# Mutating a nanobody against a peptide synthetase carrier domain

The most distinctive residue of this site is a serine at the start of a helix, the one on which carrier domains bear their phosphopantetheine arm. The target was the carrier domain of D-lysergyl-peptide-synthetase subunit 2 from Epichloe festucae var. lolii, and the binder was a nanobody. Structures and outcomes were computed, not measured, so every verdict on binding is a prediction from a modeled interface.

Target: APQTTTEKLLQQYFARVLNIPVEQVGADDHFFQRGGDSLTAMKLVAMARKDKHKLTVQDIFDSPRLSALACVVRSGK

Starting nanobody: QVQLVESGGGLVQAGGSLRLACIASGRISSTDVMAWFRQAPGKEREFVAAIIWVEDFTYYGESVKGRFTISRDNAKNTVYLQMNRLKPEDTAVYFCAAGGLSYRGRGWEIRAGFWGQGTQVTVSS

Structure prediction before any mutation:
């Protein structure tokens, strides 16, 4: 299960763009293996930027597991 | 309704270069990925490279990273694949594709998209 604040944030984003219940999103989930694609990755990046988090489509492709991706997300401050 | 036509394939010596082009007829969505795949005889289709409009983003298969460069000219609806330092194992039919780039257990693929007819690239030793 997601543990950190950033992992819980990504859990919400994964759930939303993948259209799956948030409680079914685990920390080891691979974005693309859970049904993600380039379009949903772009949507996730757009949500993160709206919430002032720095995340790129490249980040998702390079680190597609939720826990690994959480390590590269930067807060906009 | 979208057709993709590849060109630029041919015979080249190992170490040489080729530039492939993929011209789209019709409108490609700004959120679509344009990608190159290849298939050697007797092998499964393999992801080569992809480019996305929304981000300044390119993505490459491990076997071509550092040697191939994908680019696009949005005004001409064209995607290019610059292939440098070619090796005999790069010999394949190269396909252009447009759509959503997704991963299935065996590799990357294009979902709900369009494919070209392919262009042959042959690299001799």
């Amino acid at each position: 299960a997601p543990q950190t604040t950033t992992e819980k944030l990504l859990q919400q984003y994964f759930a939303r763009v993948l259209n799956i219940p948030v409680e079914q999103v685990g920390a080891d989930d691979h974005f693309f293996q859970r049904g993600g694609d380039s379009l949903t990755a772009m949507k996730l990046v757009a949500m993160a930027r709206k919430d002032k988090h720095k995340l790129t489509v490249q980040d998702i492709f390079d680190s597609p597991r939720l826990s690994a991706l959480a390590c590269v997300v930067r807060s906009g401050k | 309704q979208v057709q993709l036509v590849e060109s630029g394939g041919g015979l080249v010596q190992a170490g040489g270069s080729l530039r492939l082009a993929c011209i789209a007829s019709g409108r490609i969505s700004s959120t679509d990925v344009m990608a190159w795949f290849r298939q050697a005889p007797g092998k499964e289709r393999e992801f080569v490279a992809a480019i996305i409009w929304v981000e300044d983003f390119t993505y490459y298969g491990e076997s071509v990273k550092g040697r191939f460069t994908i680019s696009r000219d949005n005004a001409k609806n064209t995607v290019y694949l610059q292939m440098n330092r070619l090796k005999p194992e790069d010999t394949a039919v190269y396909f252009c594709a447009a759509g959503g780039l997704s991963y299935r257990g065996r590799g990357w693929e294009i979902r709900a998209g369009f494919w070209g007819q392919g262009t042959q690239v042959t690299v001799s030793s």

Numbering is sequential along each chain and follows no antibody scheme. In the starting model, the nanobody's CDR3 hydrogen-bonded to that serine, Ser38, while CDR2 covered target Met42, Val57, Gln58 and Phe61. Each variant was compared with its parent sequence, the best design up to that point.

## T31K+F57Y+Y103S

T31K+F57Y+Y103S scored below the starting nanobody. Thr31 in CDR1 had rested on target Leu39 and Met42, Phe57 in CDR2 on target Val57, Gln58 and Phe61, and Tyr103 in CDR3 on target Gln33. Added polarity and a lost ring may have suited this largely hydrophobic surface poorly, but no reliable pose emerged.

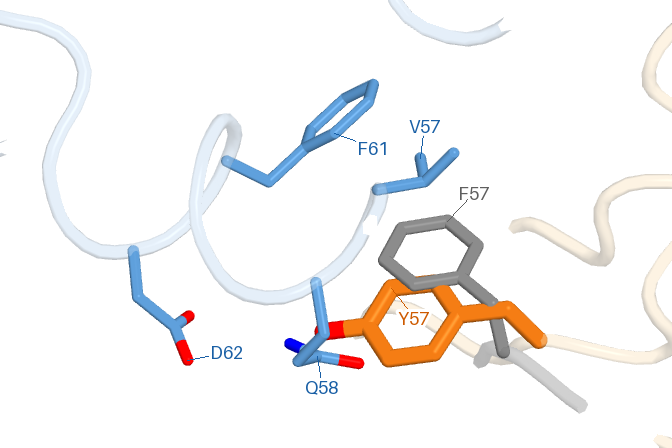
F57Y laid onto the parent's pose, with the old side chain gray, the new one orange, and target Val57, Gln58, Phe61 and Asp62 blue. Each close-up shows one of several predicted models, with close polar atoms joined by dashes; the description keeps to bonds found in a majority of the models.

## E55Y+L101N

E55Y+L101N was a predicted loss. Glu55 in CDR2 had formed a salt bridge with target Arg49, while Leu101 in CDR3 had held target Ser38 through its backbone and leaned on target Phe61. The variant could not be placed confidently, but tyrosine lacks the charge and asparagine the hydrophobic surface of the residues they replaced.

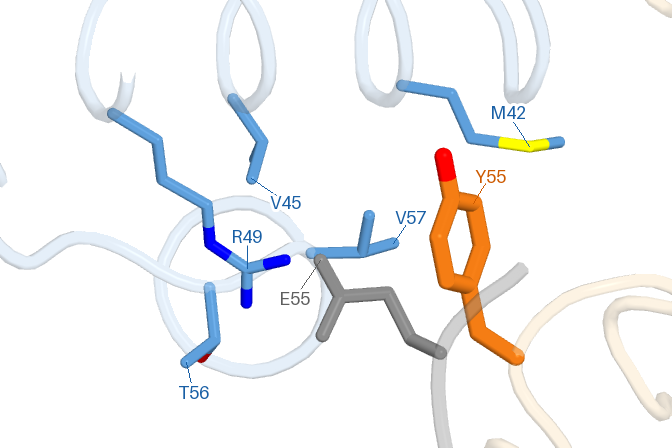
E55Y overlaid on the parent's pose, near target Met42, Arg49 and Val57.

## E55D+F57L+L101G

E55D+F57L+L101G scored below the parent sequence. It shortened the acid facing target Arg49 and removed both a ring and a leucine side chain from around target Phe61. Lost reach and packing were plausible causes, although the pose was uncertain.

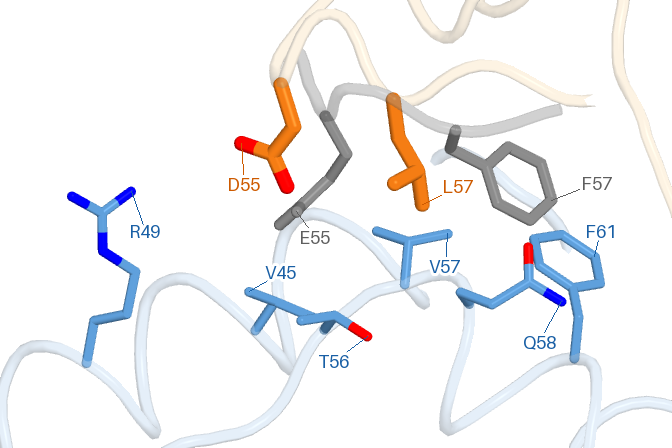
F57L+E55D with target Arg49, Val57, Gln58 and Phe61.

## Y59T+G99R

Y59T+G99R brought a predicted loss. Tyr59 in CDR2 had lain against target Phe61, and Gly99 in CDR3 had grazed target Ser38. Threonine may have been too short or arginine too bulky; there was no dependable pose to judge from.

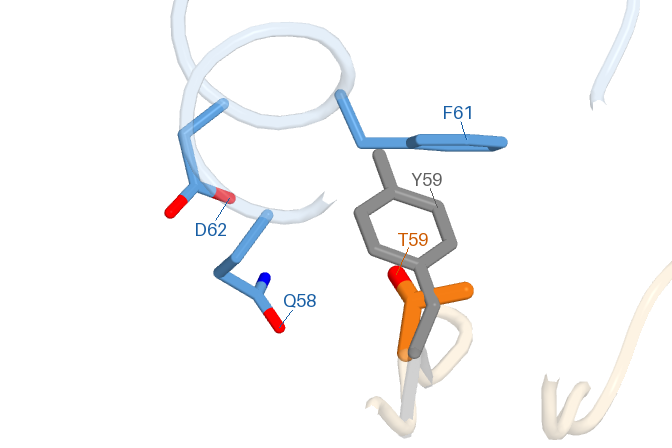
Y59T superposed on the parent's pose, beside target Gln58, Phe61 and Asp62.

## I52M+S102G

I52M+S102G scored above the starting nanobody and became the parent sequence. In CDR2, Met52 kept isoleucine's contact with target Met42 and also reached target Val57, as a longer, flexible hydrophobic chain can. Gly102 in CDR3, like the serine before it, only brushed target Gly36 and Asp37. The extra packing may have helped, but neither mutation was tested alone.

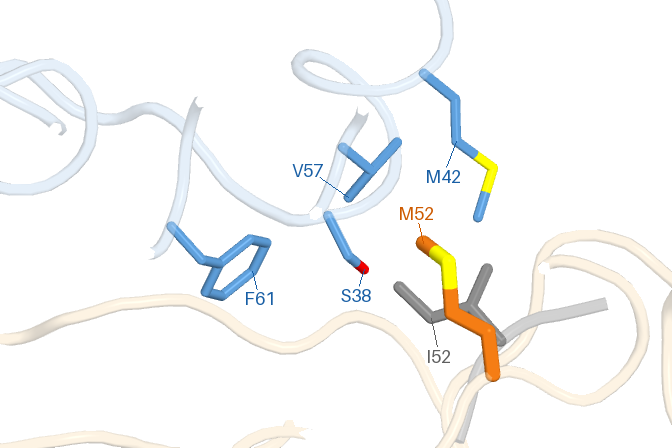
I52M among target Ser38, Met42, Val57 and Phe61.

## V33Y+G100H+W108Y

V33Y+G100H+W108Y produced a large predicted loss. The nanobody's Val33 in CDR1 and Gly100 in CDR3 had skimmed target Ser38, and its Trp108, also in CDR3, had spanned target Phe32 and Phe61. With no trustworthy pose, crowding near the serine and poorer coverage by the smaller ring both remained possible.

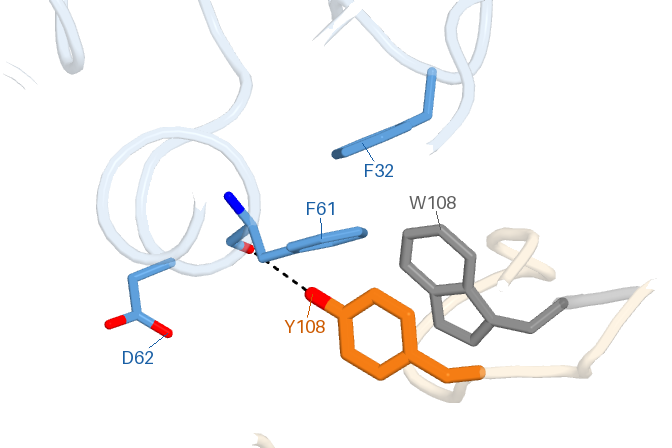
W108Y with target Phe32, Phe61 and Asp62.

## M52N+F57S

M52N+F57S scored far below the parent sequence. Met52 and Phe57 had together covered target Met42, Val57, Gln58 and Phe61. Small polar side chains would probably bury that patch poorly, and the model found no convincing placement.

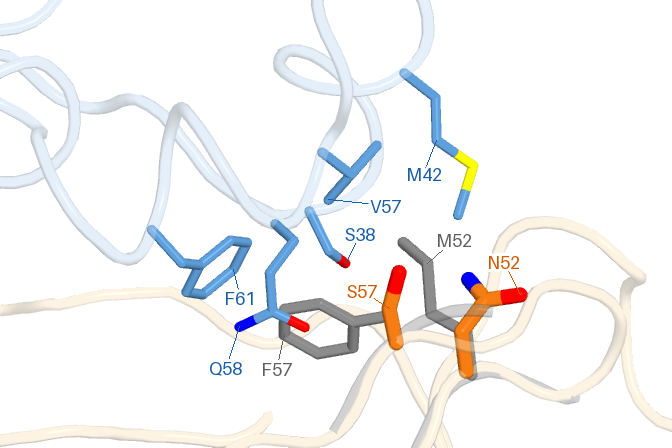
F57S+M52N laid onto the parent's pose, facing target Met42, Val57, Gln58 and Phe61.

## Y59G+Y103W

For Y59G+Y103W, the prediction was a loss. Trp103 met target Phe32 and Gln33, as Tyr103 did in this parent, but Gly59 gave up target Phe61. That missing ring may have outweighed a new contact between nanobody Glu55 and target Met42.

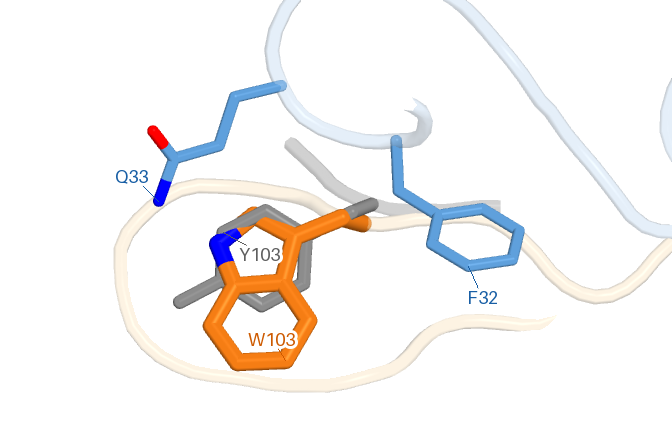
Y103W beside target Phe32 and Gln33.

## Y59V+R111N

Y59V+R111N scored below the parent sequence. Val59 no longer reached target Phe61, and in CDR3, Arg111's salt bridge to target Asp37 dwindled to a glancing touch from the shorter, neutral asparagine. Either could have mattered, even though nanobody Met52 gained contact with target Ser38.

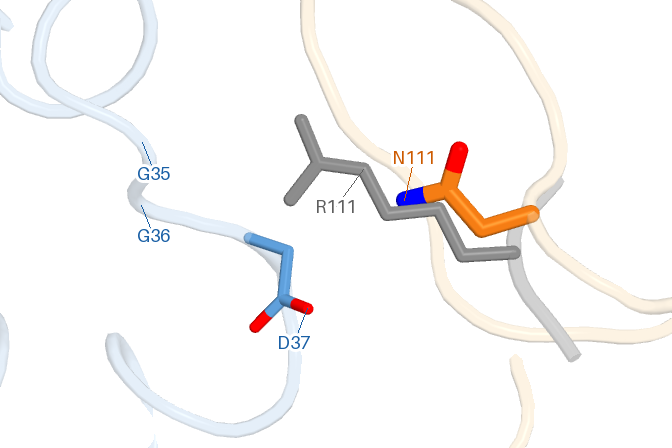
R111N near target Gly35, Gly36 and Asp37.

## V33A+M52F+R111P

V33A+M52F+R111P gave a predicted loss. The pose shifted, with Phe52 lying on target Ser38 and Phe61 instead of Met42 and Val57. Pro111 abandoned the salt bridge, and Ala33 made no lasting contact. Elsewhere, nanobody Asp32, Val54 and Glu55 picked up target Ser38, Met42 and Arg49 respectively, while nanobody Thr31 and Thr58 let go of target Met42 and Gln58. The new arrangement apparently did not repay what it disrupted.

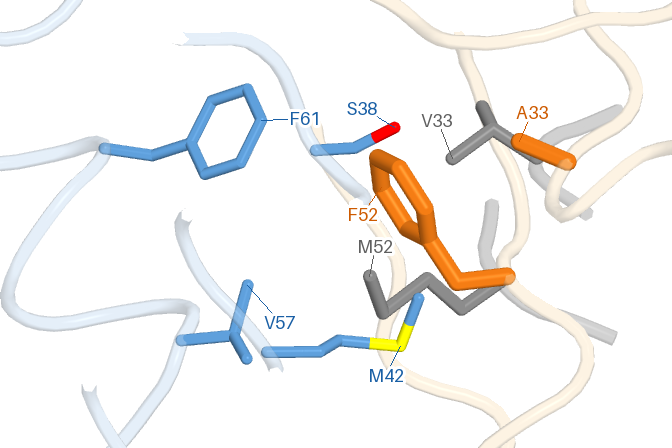
M52F+V33A with target Ser38, Met42, Val57 and Phe61.

## T31Y+M52Q

T31Y+M52Q scored far below the parent sequence. Tyr31 kept threonine's contacts with target Leu39 and Met42, whereas Gln52 retained target Met42 but lost Val57. Glutamine is about as long as methionine, so its polarity may have been the problem, though the bulkier tyrosine could also have contributed.

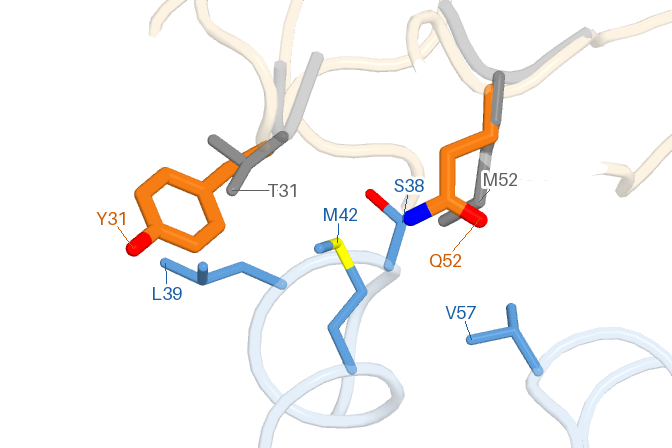
T31Y+M52Q near target Leu39, Met42 and Val57.

## L101K+Y103K

A large predicted loss followed from L101K+Y103K. Lysines replaced the leucine on target Phe61 and the tyrosine on target Phe32 and Gln33. Burying their charges would probably be costly, but the binding geometry was unresolved.

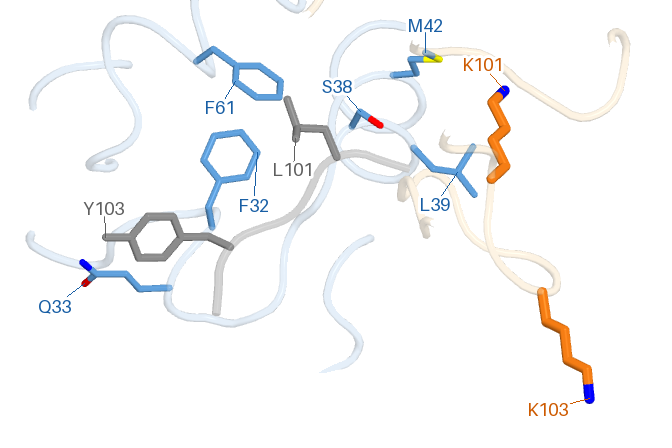
L101K+Y103K overlaid on the parent's pose, with target Phe32, Gln33, Ser38 and Phe61.

## T58I+L101I

T58I+L101I scored below the parent sequence. Ile58 in CDR2 preserved the backbone hydrogen bond to target Gln58, and Ile101 preserved the interactions with target Ser38 and Phe61. The contacts did not explain the result.

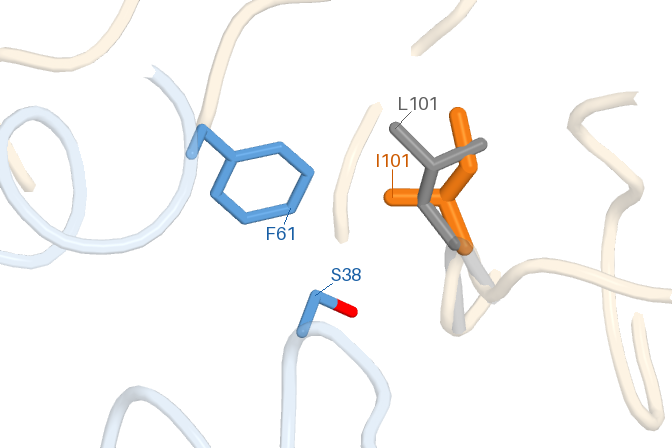
L101I with target Ser38 and Phe61.

## D32S+G100H

D32S+G100H was a predicted gain, and both mutations were carried forward. Where Gly100 had only skimmed target Ser38, the histidine lay against target Leu39, and nanobody Arg111 added packing against target Asp37. Position 32 in CDR1 had no stable contact before or after. Histidine may have filled unused space, suggesting that the loss with V33Y+G100H+W108Y depended on the surrounding residues.

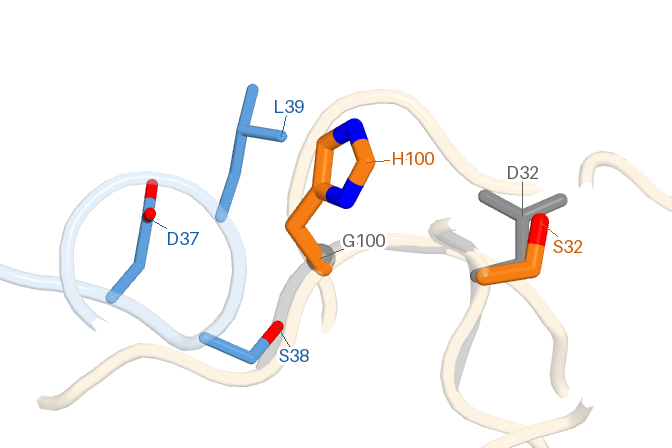
G100H+D32S near target Asp37, Ser38 and Leu39.

## L101A+Y103R

L101A+Y103R scored far below the new parent sequence. Ala101 kept the backbone hydrogen bonds to target Ser38 but fell short of target Phe61, while Arg103 kept target Phe32 and lost Gln33. The backbone bonds seemed insufficient without the packing around them.

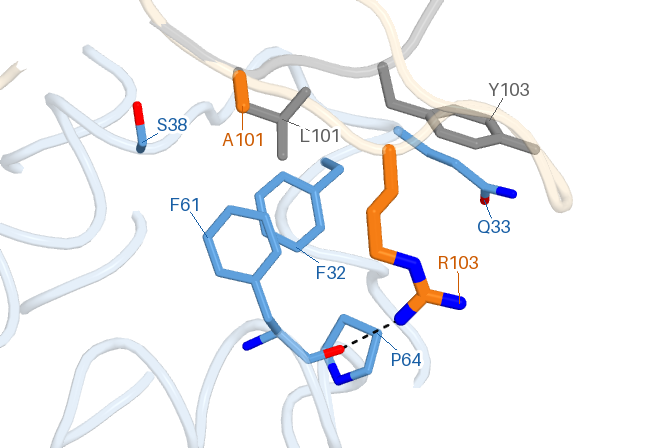
L101A+Y103R with target Phe32, Gln33, Ser38 and Phe61.

## I28T+E109I+A112G

I28T+E109I+A112G scored above the parent sequence and replaced it. Neither position 28 in CDR1 nor 109 and 112 in CDR3 held a lasting target contact, before or after. Nanobody Ser32 gained a hydrogen bond to target Ser38, while Thr31 withdrew from target Leu39 and Met42, and Arg111 lost its packing against target Asp37. The effect was presumably indirect, perhaps through loop conformation.

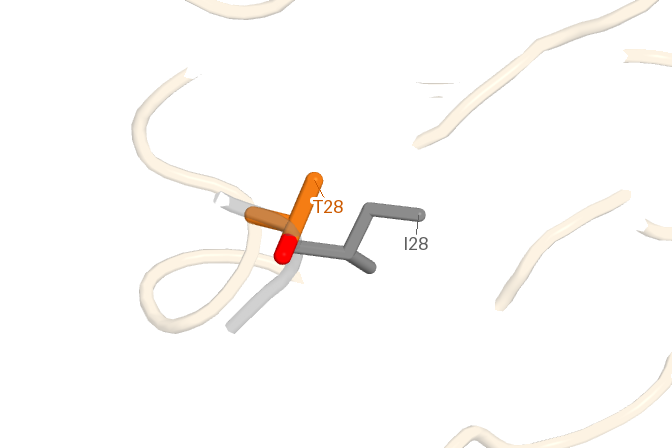
I28T, with no target residue close enough to draw.

## T58S+Y103R

T58S+Y103R scored about level with the parent sequence, which was retained. Ser58 kept the backbone bond to target Gln58, and Arg103 again touched target Phe32 without Gln33. Arginine thus seemed tolerable here, pointing to alanine as the likelier problem in L101A+Y103R, although the backgrounds differed.

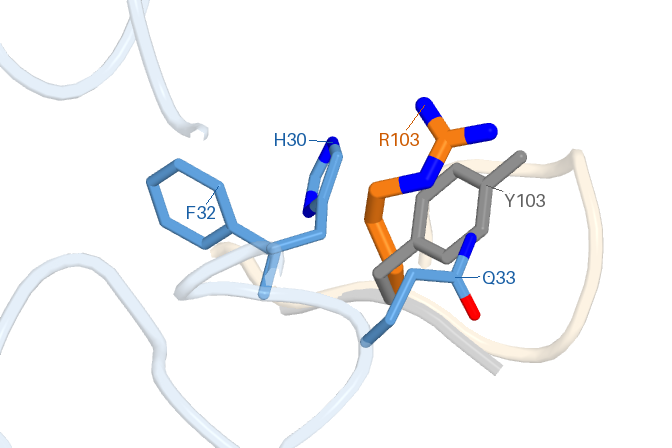
Y103R beside target His30, Phe32 and Gln33.

## S32R+L101I

S32R+L101I led to a large predicted loss. Arg32 traded serine's hydrogen bond to target Ser38 for packing against target Met42, while Ile101 kept leucine's contacts. Nanobody His100 gained a hydrogen bond to target Ser38, but nanobody Arg111 lost its bond to the backbone of target Gly35. The long Arg32 may have disturbed this polar network, and isoleucine's branching may have carried its own cost.

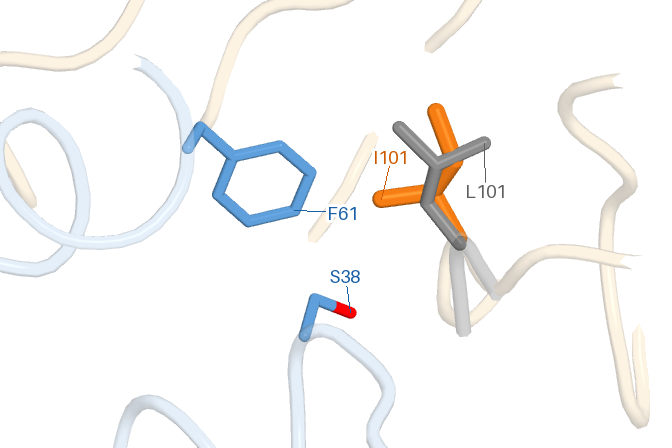
L101I alongside target Ser38 and Phe61.

## I28T+D32S+I52M+G100H+S102G+E109I+A112G

The best design combined I52M+S102G, D32S+G100H and I28T+E109I+A112G. It scored far above the starting nanobody, with a confidently predicted interface.

Final nanobody: QVQLVESGGGLVQAGGSLRLACIASGRTSSTSVMAWFRQAPGKEREFVAAIMWVEDFTYYGESVKGRFTISRDNAKNTVYLQMNRLKPEDTAVYFCAAGHLGYRGRGWIIRGGFWGQGTQVTVSS

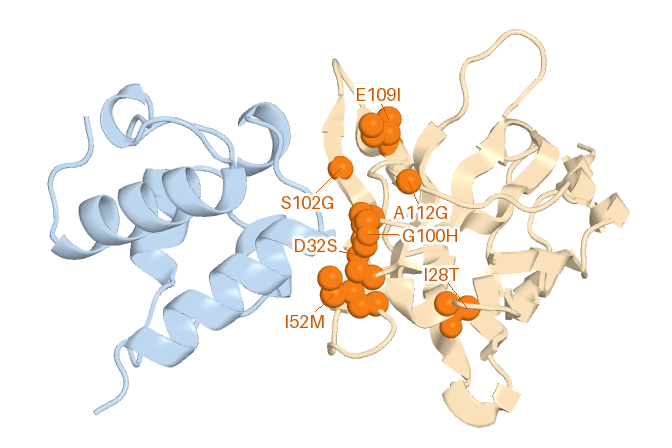
The final complex, with the target pale blue, the nanobody pale orange and the side chains that differ from the start as orange spheres.

## What this target wants from a binder

The predictions favored hydrophobic cover for target Phe61, supplied by nanobody Phe57, Tyr59, Leu101 and Trp108. They also favored a flexible, nonpolar methionine at nanobody position 52, reaching target Met42 and Val57. Nanobody Tyr103 covered target Phe32 and Gln33, although its position appeared more forgiving.

Around target Ser38, the favored design used hydrogen bonds from the Leu101 backbone and a small polar Ser32, with the His100 ring against target Asp37 and Leu39. A long, positive Arg111 engaged target Asp37 and Gly35, and the backbone of nanobody position 58 held target Gln58.

Because mutations always came in groups, single-position lessons remain inferences. The predictions argued against shrinking the side chains around target Phe61 or making them polar. They also disfavored nanobodies with an amide or a ring at 52, arginine at 32, a replacement for Arg111, or any tested substitute for Leu101, even isoleucine.